Ranked variants of a nanobody against a zinc-ribbon domain containing protein

The target is a zinc-ribbon domain containing protein from a Xanthomonadales bacterium, with the sequence: MATRPHGSAVCNPAALAPSNSYSVPAFVTRGWYEDLPFCCKDCGAEEIWRATQQKWWYEVAKGDVATTAVRCRLCRRRERDRQRRERERSLAGQWAKAQRQGQA

The starting nanobody, numbered sequentially along its chain, has the sequence: EVQLQASGGGLVQPGGSLRLSCAASGITSSILITSWYRQAPGKQREVVATINSEGLIAVQDSVEGRFTISRDMAKNTVYLQMNSLKPEDTAVYFCNALVRERGFVDYWGQGTQVTVSS

Here is the predicted structure of the unmutated complex.
Amino acid sequence: MATRPHGSAVCNPAALAPSNSYSVPAFVTRGWYEDLPFCCKDCGAEEIWRATQQKWWYEVAKGDVATTAVRCRLCRRRERDRQRRERERSLAGQWAKAQRQGQA
Amino acid sequence: EVQLQASGGGLVQPGGSLRLSCAASGITSSILITSWYRQAPGKQREVVATINSEGLIAVQDSVEGRFTISRDMAKNTVYLQMNSLKPEDTAVYFCNALVRERGFVDYWGQGTQVTVSS
């Protein structure tokens, strides 16, 4: 009886990434995305993850259906930069370890 | 394993109507959502309308007000009533069921051709 609200975006279930979880998000079971308010976990900014942005994320980018928006755009970029720098430090450590083992 | 049988396609004139049927059998797990898709020549398959186990309905904007999805629980059949058909509705129509197994798995019916032409 209930139909999708105006301003929502229809979910294409066949485009979703495969999931092994028995838990199924509400947008899958109802068949559409709705604008989703959230607060950025890093800076506290109040944001809206638009229904069309969700559709792109899950159906085009093949994002895991169990994930959700947790960071604003600025804090997301900051976190990617932090992760890249951490990978660079980890690789440097691996090279130093490999040099010590190779001298044995 | 779920098997889907789609039927009801045909040739109609613009402004005409058709009713498609998607009968499900072999159901051993919960069907989360049943969908109608269509694929026009040279285009990607697109979702047209969906109905879930609780009766929640989503209809694509391009067919809203013209197409109606419904179900008969006793027959395990989902219908797509297509009214005010236009030439751009010409496509092969498929039904799909998303089923809860370990996560979710979709099953496809065979396509049924709908042609809207003068």
């Amino acid at each position: 009886m209930a139909t999708r609200p105006h301003g929502s975006a229809v979910c294409n279930p066949a485009a979703l990434a495969p999931s092994n979880s028995y838990s199924v998000p509400a947008f899958v079971t109802r068949g559409w995305y709705e604008d989703l308010p959230f607060c950025c976990k890093d800076c506290g900014a109040e944001e809206i993850w638009r229904a069309t942005q969700q559709k792109w994320w899950y159906e085009v980018a093949k994002g895991d259906v169990a994930t959700t928006a947790v960071r604003c755009r600025l804090c997301r970029r900051r976190e990617r930069d932090r992760q890249r720098r951490e990978r660079e430090r980890s690789l440097a450590g691996q090279w130093a370890k490999a040099q010590r083992q190779g001298q044995a | 394993e779920v098997q889907l049988q789609a039927s009801g396609g045909g040739l109609v004139q613009p402004g005409g109507s058709l009713r498609l049927s998607c009968a499900a059998s072999g159901i051993t797990s919960s069907i989360l959502i049943t969908s109608w898709y269509r694929q026009a020549p040279g285009k990607q398959r697109e979702v047209v309308a969906t109905i879930n186990s609780e009766g929640l309905i989503a209809v694509q904007d391009s067919v809203e007000g013209r197409f109606t999805i419904s179900r008969d629980m006793a027959k395990n059949t989902v219908y797509l009533q297509m009214n005010s058909l236009k030439p751009e509705d010409t496509a092969v129509y498929f039904c799909n069921a998303l089923v809860r197994e370990r996560g979710f798995v979709d099953y496809w019916g065979q396509g049924t051709q709908v042609t809207v032409s003068s």

All structures and binding effects described here are computed, and none has been measured.

The Ile33Tyr variant of the binder is predicted to engage the target far less strongly than the starting design does. Ile33, in CDR1, lightly brushes the target's Pro13 and its stretch from Val28 to Gly31. With tyrosine the binder cannot be placed reliably, which suggests that the large ring lacks room there.

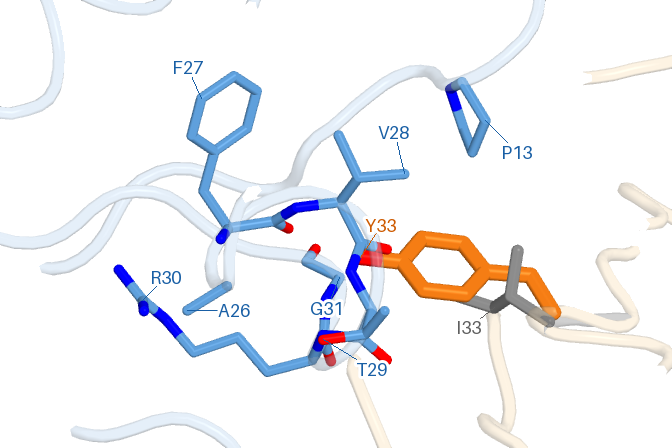
Ile33Tyr laid onto the earlier design's pose, with the old side chain gray, the new one orange and target residues, including Pro13 and Val28 to Gly31, blue. These views use one predicted model apiece and draw its polar contacts as dashes; only those that persist from model to model count as bonds in the text.

Asn52Thr, in CDR2, gives a large loss in computed affinity. Asn52 rests against the target's Thr29 and hydrogen bonds to its backbone. The variant yields no dependable model of the complex, perhaps because the shorter, branched threonine cannot reach that backbone as the amide does.

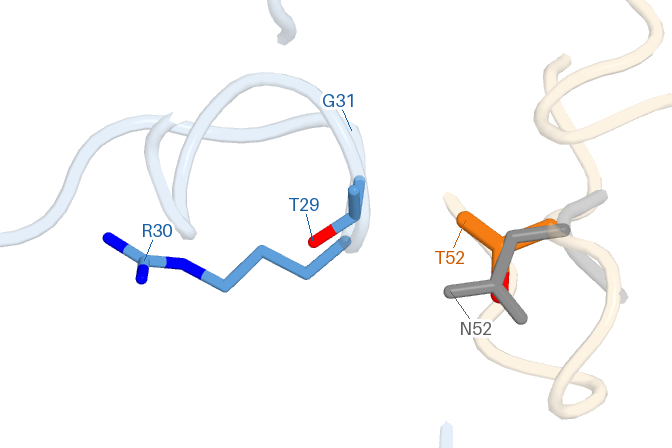
Asn52Thr laid onto the earlier pose, beside target Thr29, Arg30 and Gly31.

After Gly55Asp, also in CDR2, the binder is expected to hold the target more tightly than the starting design does. Glycine only grazes the target's Met1 and Ala2, whereas aspartate forms a main-chain hydrogen bond with Ala2, and the binder's Ala58 gains contact with target Val10. Since the bond joins two backbones, the side chain probably helps indirectly, by steadying the loop. The mutation is carried forward.

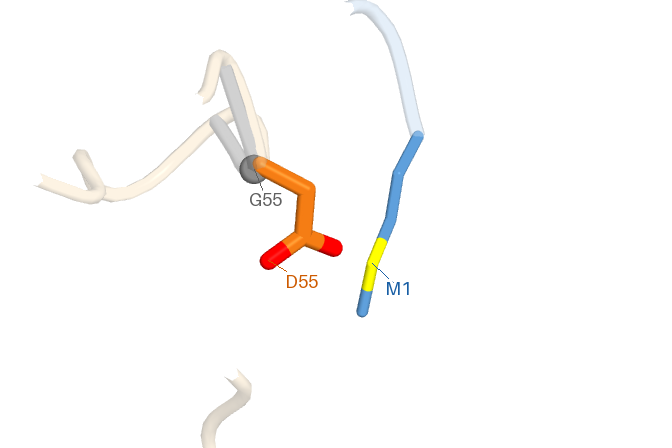
Gly55Asp beside target Met1.

The Asp106Trp candidate is predicted to engage the target more strongly than the best design so far. At this CDR3 position aspartate meets only the target's Ala14. Tryptophan covers Pro13, Ala14 and Leu16 and hydrogen bonds to the Pro13 backbone, so a broad ring with a donor seems to suit this nonpolar patch better than a charge. Elsewhere, binder Thr50 reaches target Pro13, and binder Arg100 bonds to the backbone of target Ser21. Asp106Trp is kept alongside Gly55Asp.

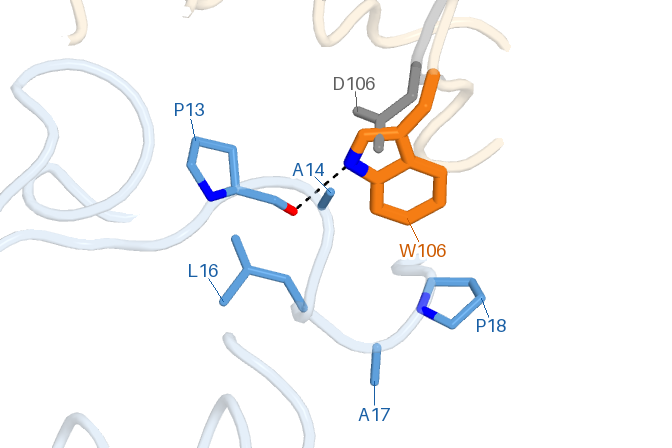
Asp106Trp with target Pro13, Ala14 and Leu16 to Pro18.

Arg102Gly, in CDR3, leaves computed affinity essentially unchanged. Both residues make only glancing contact with the target's Ser19 and Asn20, so the long, charged side chain appears to add little. The mutation is not adopted.

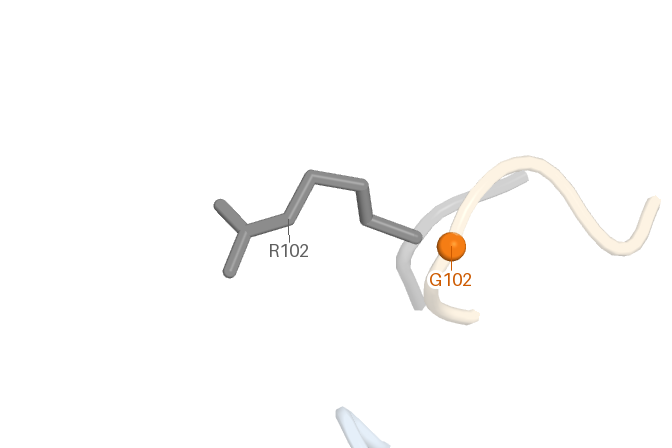
Arg102Gly, with no target residue close enough to be drawn.

After Ile57Thr, the binder's predicted hold is far looser than that of the best design so far. Ile57, in CDR2, pairs its backbone with the target's Ala2 and Arg4 while lying against Met1 and Thr3. Threonine keeps the branched shape but offers less nonpolar surface. That may explain the loss, although the variant's placement is too uncertain to tell.

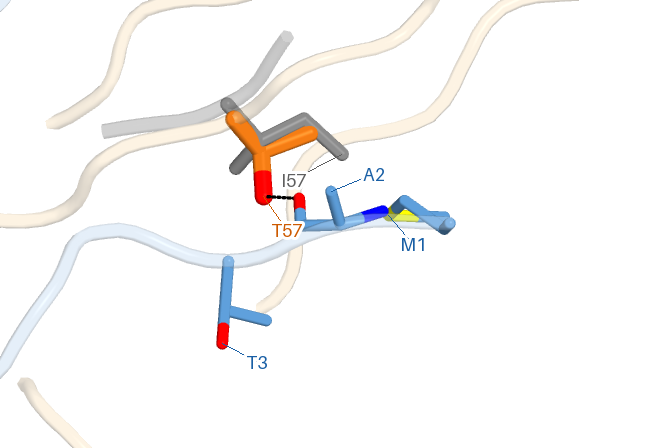
Ile57Thr with target Met1, Ala2 and Thr3.

The Ile33Tyr variant, now made in the Gly55Asp/Asp106Trp background, is predicted to bind far less strongly than its parent. Here Ile33 sits directly against the target's Pro13, and tyrosine again leaves no trustworthy arrangement of the two chains. The same result in two backgrounds points to a local limit on size.

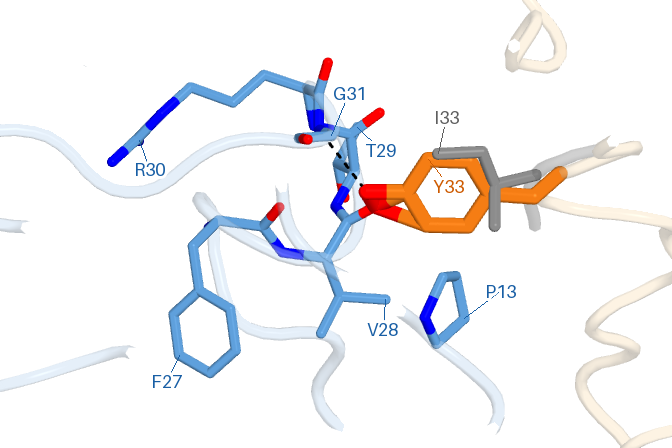
Ile33Tyr among target Pro13 and Phe27 to Gly31.

Leu56Gln, in CDR2, brings a large drop in modelled affinity. Leucine touches the target's Ala2, Arg30 and Trp32, and glutamine retains only Trp32. The binder also loses the Asp55 bond to Ala2 and the contacts of Leu32 and Thr50 with target Thr29 and Pro13, respectively. A new backbone bond from binder Phe104 to target Ser19 does not compensate. A polar amide seems a poor substitute for leucine's hydrocarbon surface.

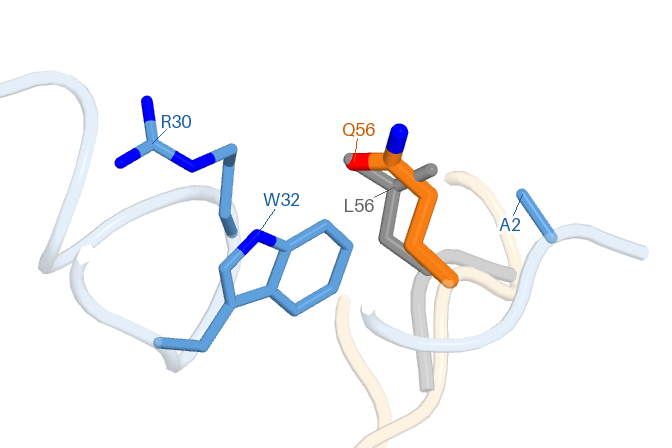
Leu56Gln with target Ala2, Arg30 and Trp32.

With Asp55Leu, the binder is expected to grip the target much more loosely than the best design so far does. Asp55 contacts the target's Met1 and makes the backbone bond to Ala2, but the leucine variant has no well-defined binding mode. Aspartate and glycine both tolerate turn conformations that leucine disfavors, so loop geometry may matter more here than hydrophobicity.

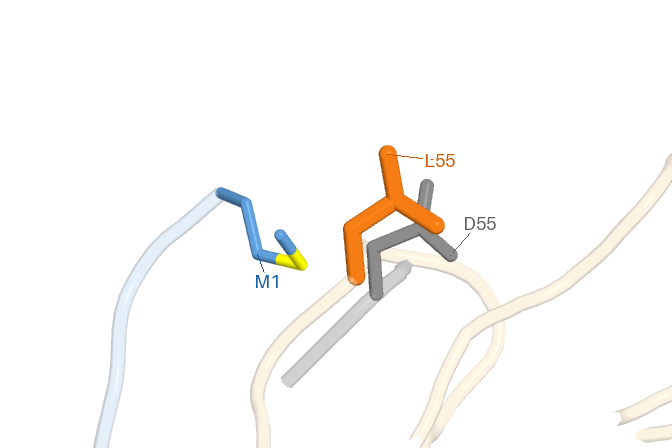
Asp55Leu beside target Met1.

The Leu98Ile candidate engages the target far less strongly in the prediction. Leu98, in CDR3, only skims the target's Pro13 and Val28, and the isoleucine variant cannot be positioned with any certainty. Such light contacts do not explain so large an effect.

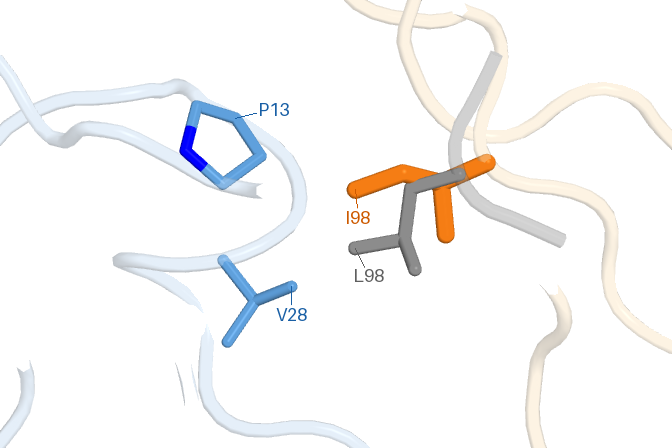
Leu98Ile laid onto the earlier pose, near target Pro13 and Val28.

Arg100Leu, also in CDR3, gives a gain in computed affinity over the best design so far. Arginine hydrogen bonds to the backbones of the target's Ser21 and Tyr22 and leans on Tyr22. Leucine gives these up for contact with target Val24. A compact nonpolar contact may be worth more than bonds that require a flexible, charged side chain to shed water and hold still. Arg100Leu joins the two retained mutations.

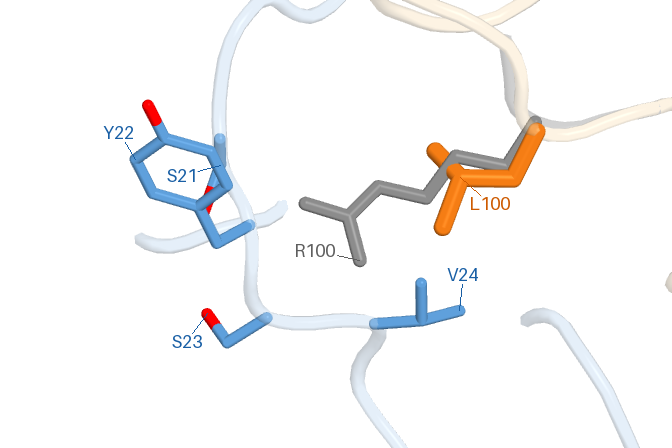
Arg100Leu alongside target Ser21 to Val24.

After Asn52His, the modelled hold on the target is far looser than that of the triple mutant. The mutation removes the amide that bonds to the backbone of target Thr29, and no reliable complex emerges. Histidine can also donate a hydrogen bond, so this result and the earlier one with threonine suggest that the site depends on asparagine's particular size and reach.

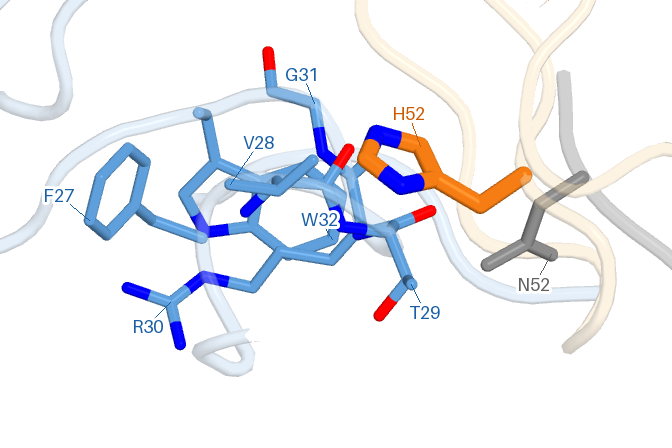
Asn52His laid onto the earlier pose, with target Phe27 to Trp32.

The Phe104Ile variant is predicted to bind far less strongly than the best design so far. At this CDR3 position, isoleucine keeps the backbone bond to target Ser19 and the contact with Val65, but trades packing against Ser19 and Val28 for Val24. Binder Leu32 and Thr50 lose their contacts with Thr29 and Pro13, while binder Leu56 gains Ala2 and Leu98 gains Pro13 and Val28. The interface appears to shift without making up for the missing ring.

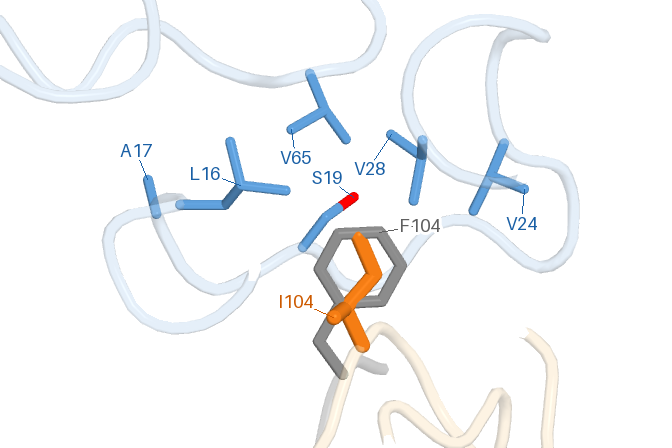
Phe104Ile among target Leu16, Ser19, Val24, Val28 and Val65.

Ala58Asp, in CDR2, causes a large loss in predicted affinity. Alanine lies against the target's Arg4, so an acid might seem a natural partner, yet the variant finds no convincing placement. There may be too little space, or too little water, for a carboxylate at this position.

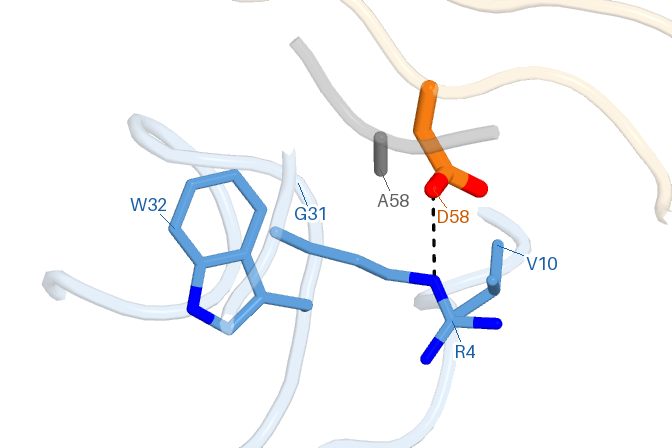
Ala58Asp with target Arg4, Val10, Gly31 and Trp32.

After Gly103Asp, the binder is expected to hold the target far more loosely. Gly103, in CDR3, has only marginal contact with target Ser19, and the variant's structure with the target is uncertain, so the contacts offer no explanation. Glycine may permit a backbone shape that positions the neighboring Phe104.

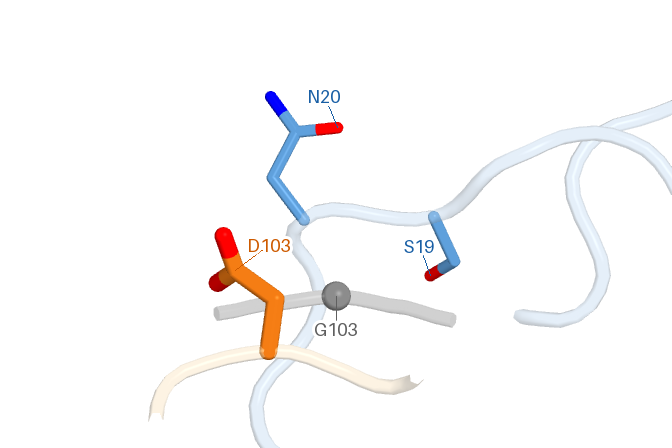
Gly103Asp laid onto the earlier pose, near target Ser19 and Asn20.

The Ile33Ser candidate is predicted to engage the target less strongly than the best design so far. Serine gives up isoleucine's contact with target Pro13 and merely brushes Val28 and Thr29. Binder Thr50 also loses Pro13, and Asp55 loses Met1 and its bond to Ala2, although binder Ala58, Leu100 and Phe104 pick up contacts. With serine apparently too small and polar and tyrosine too large, a medium aliphatic side chain seems to fit best.

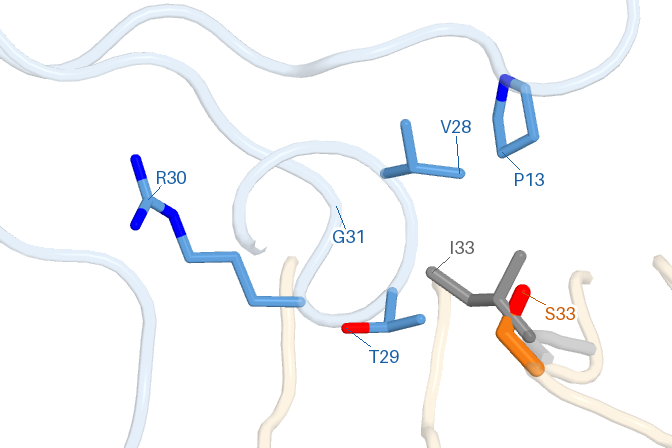
Ile33Ser with target Pro13 and Val28 to Gly31.

Ser35Thr, in CDR1, produces no appreciable change in computed affinity. Either residue sits just within reach of the target's Pro13. Binder Val47 and Phe104 gain contacts with target Val10 and Leu16, respectively, while Thr50 loses Pro13. The extra methyl group seems tolerated without benefit, and serine stays.

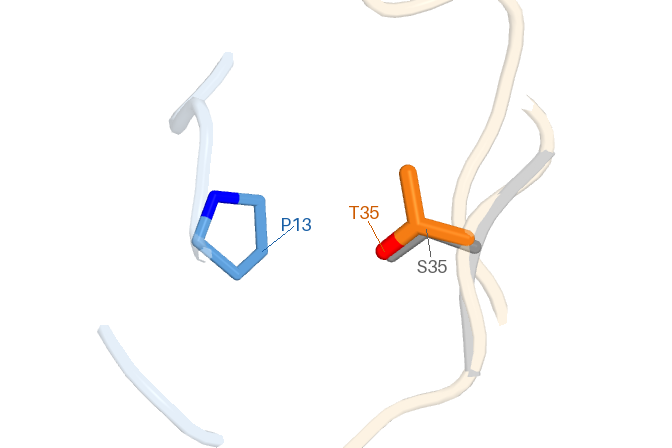
Ser35Thr beside target Pro13.

With Ile57Thr, this time in the design that carries Leu100, the predicted hold is looser than that of the best design so far. Threonine preserves the backbone pairing with target Ala2 and Arg4 and adds a hydrogen bond to the Ala2 backbone, but no longer lies against Met1 and Thr3. Binder Asp55 loses its grip on Met1 and Ala2, and Leu32 parts from target Thr29. The added bond apparently does not repay the lost packing.

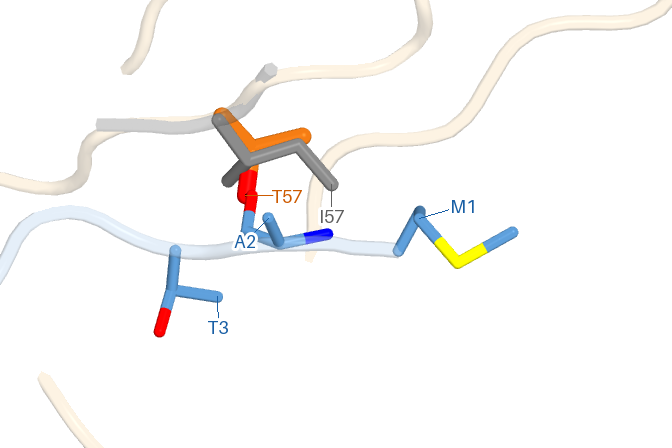
Ile57Thr next to target Met1, Ala2 and Thr3.

The Leu56Ser variant is modelled as engaging the target less strongly than the best design so far. Serine touches target Ala2 in place of Arg30 and Trp32. Binder Ala58 and Leu100 gain contacts with target Gly31 and Tyr22, but Leu32 loses Thr29 and Asp55 loses its bond to Ala2. As with glutamine, the result suggests that this position needs nonpolar bulk.

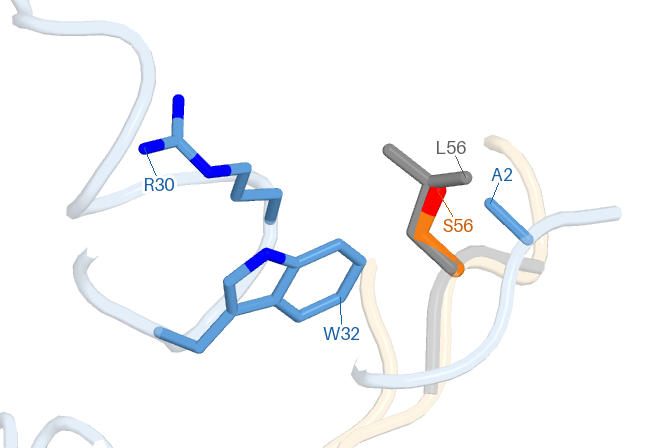
Leu56Ser with target Ala2, Arg30 and Trp32.

The best design overall is Gly55Asp/Arg100Leu/Asp106Trp, which has a confidently modelled interface and is predicted to bind far more strongly than the starting design. Its sequence is: EVQLQASGGGLVQPGGSLRLSCAASGITSSILITSWYRQAPGKQREVVATINSEDLIAVQDSVEGRFTISRDMAKNTVYLQMNSLKPEDTAVYFCNALVLERGFVWYWGQGTQVTVSS

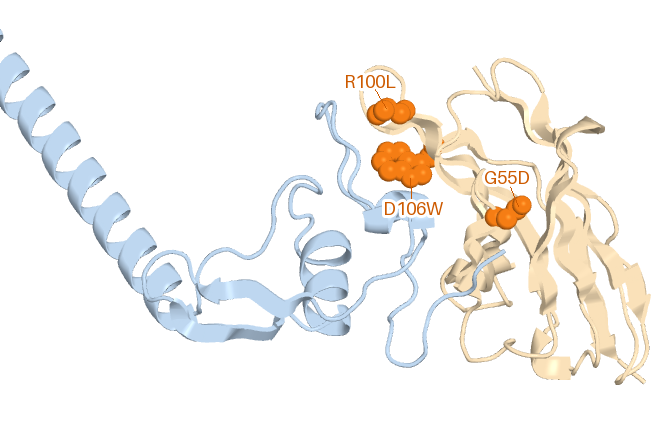
The final complex, with the target pale blue, the binder pale orange and the side chains of Gly55Asp/Arg100Leu/Asp106Trp as orange spheres.

The predictions favor a binder whose CDR2 pairs backbone to backbone with the target's N-terminal residues. They prefer aspartate at 55, nonpolar side chains at 56 and 57, a small residue at 58, and asparagine at 52 to reach the backbone of target Thr29. In CDR3 they favor hydrophobic coverage: leucine at 100 against target Val24, phenylalanine at 104 against Val28 and Val65, and tryptophan at 106 over Pro13, Ala14 and Leu16. In CDR1, isoleucine at 33 adds to the packing around Pro13. The framework contributes contacts that no candidate tests, with Tyr37, Val47 and Trp108 around target Asn12 and Ala14, and Asp61 in a salt bridge with target Arg4.

The predictions disfavor polar replacements at binder positions 33, 56 and 57, leucine at 55, aspartate at 58, threonine or histidine at 52, and isoleucine in place of the ring at 104. They also favor keeping Leu98 and Gly103, which are sensitive despite their slight contact with the target, whereas positions 35 and 102 accept the changes tried with little computed effect.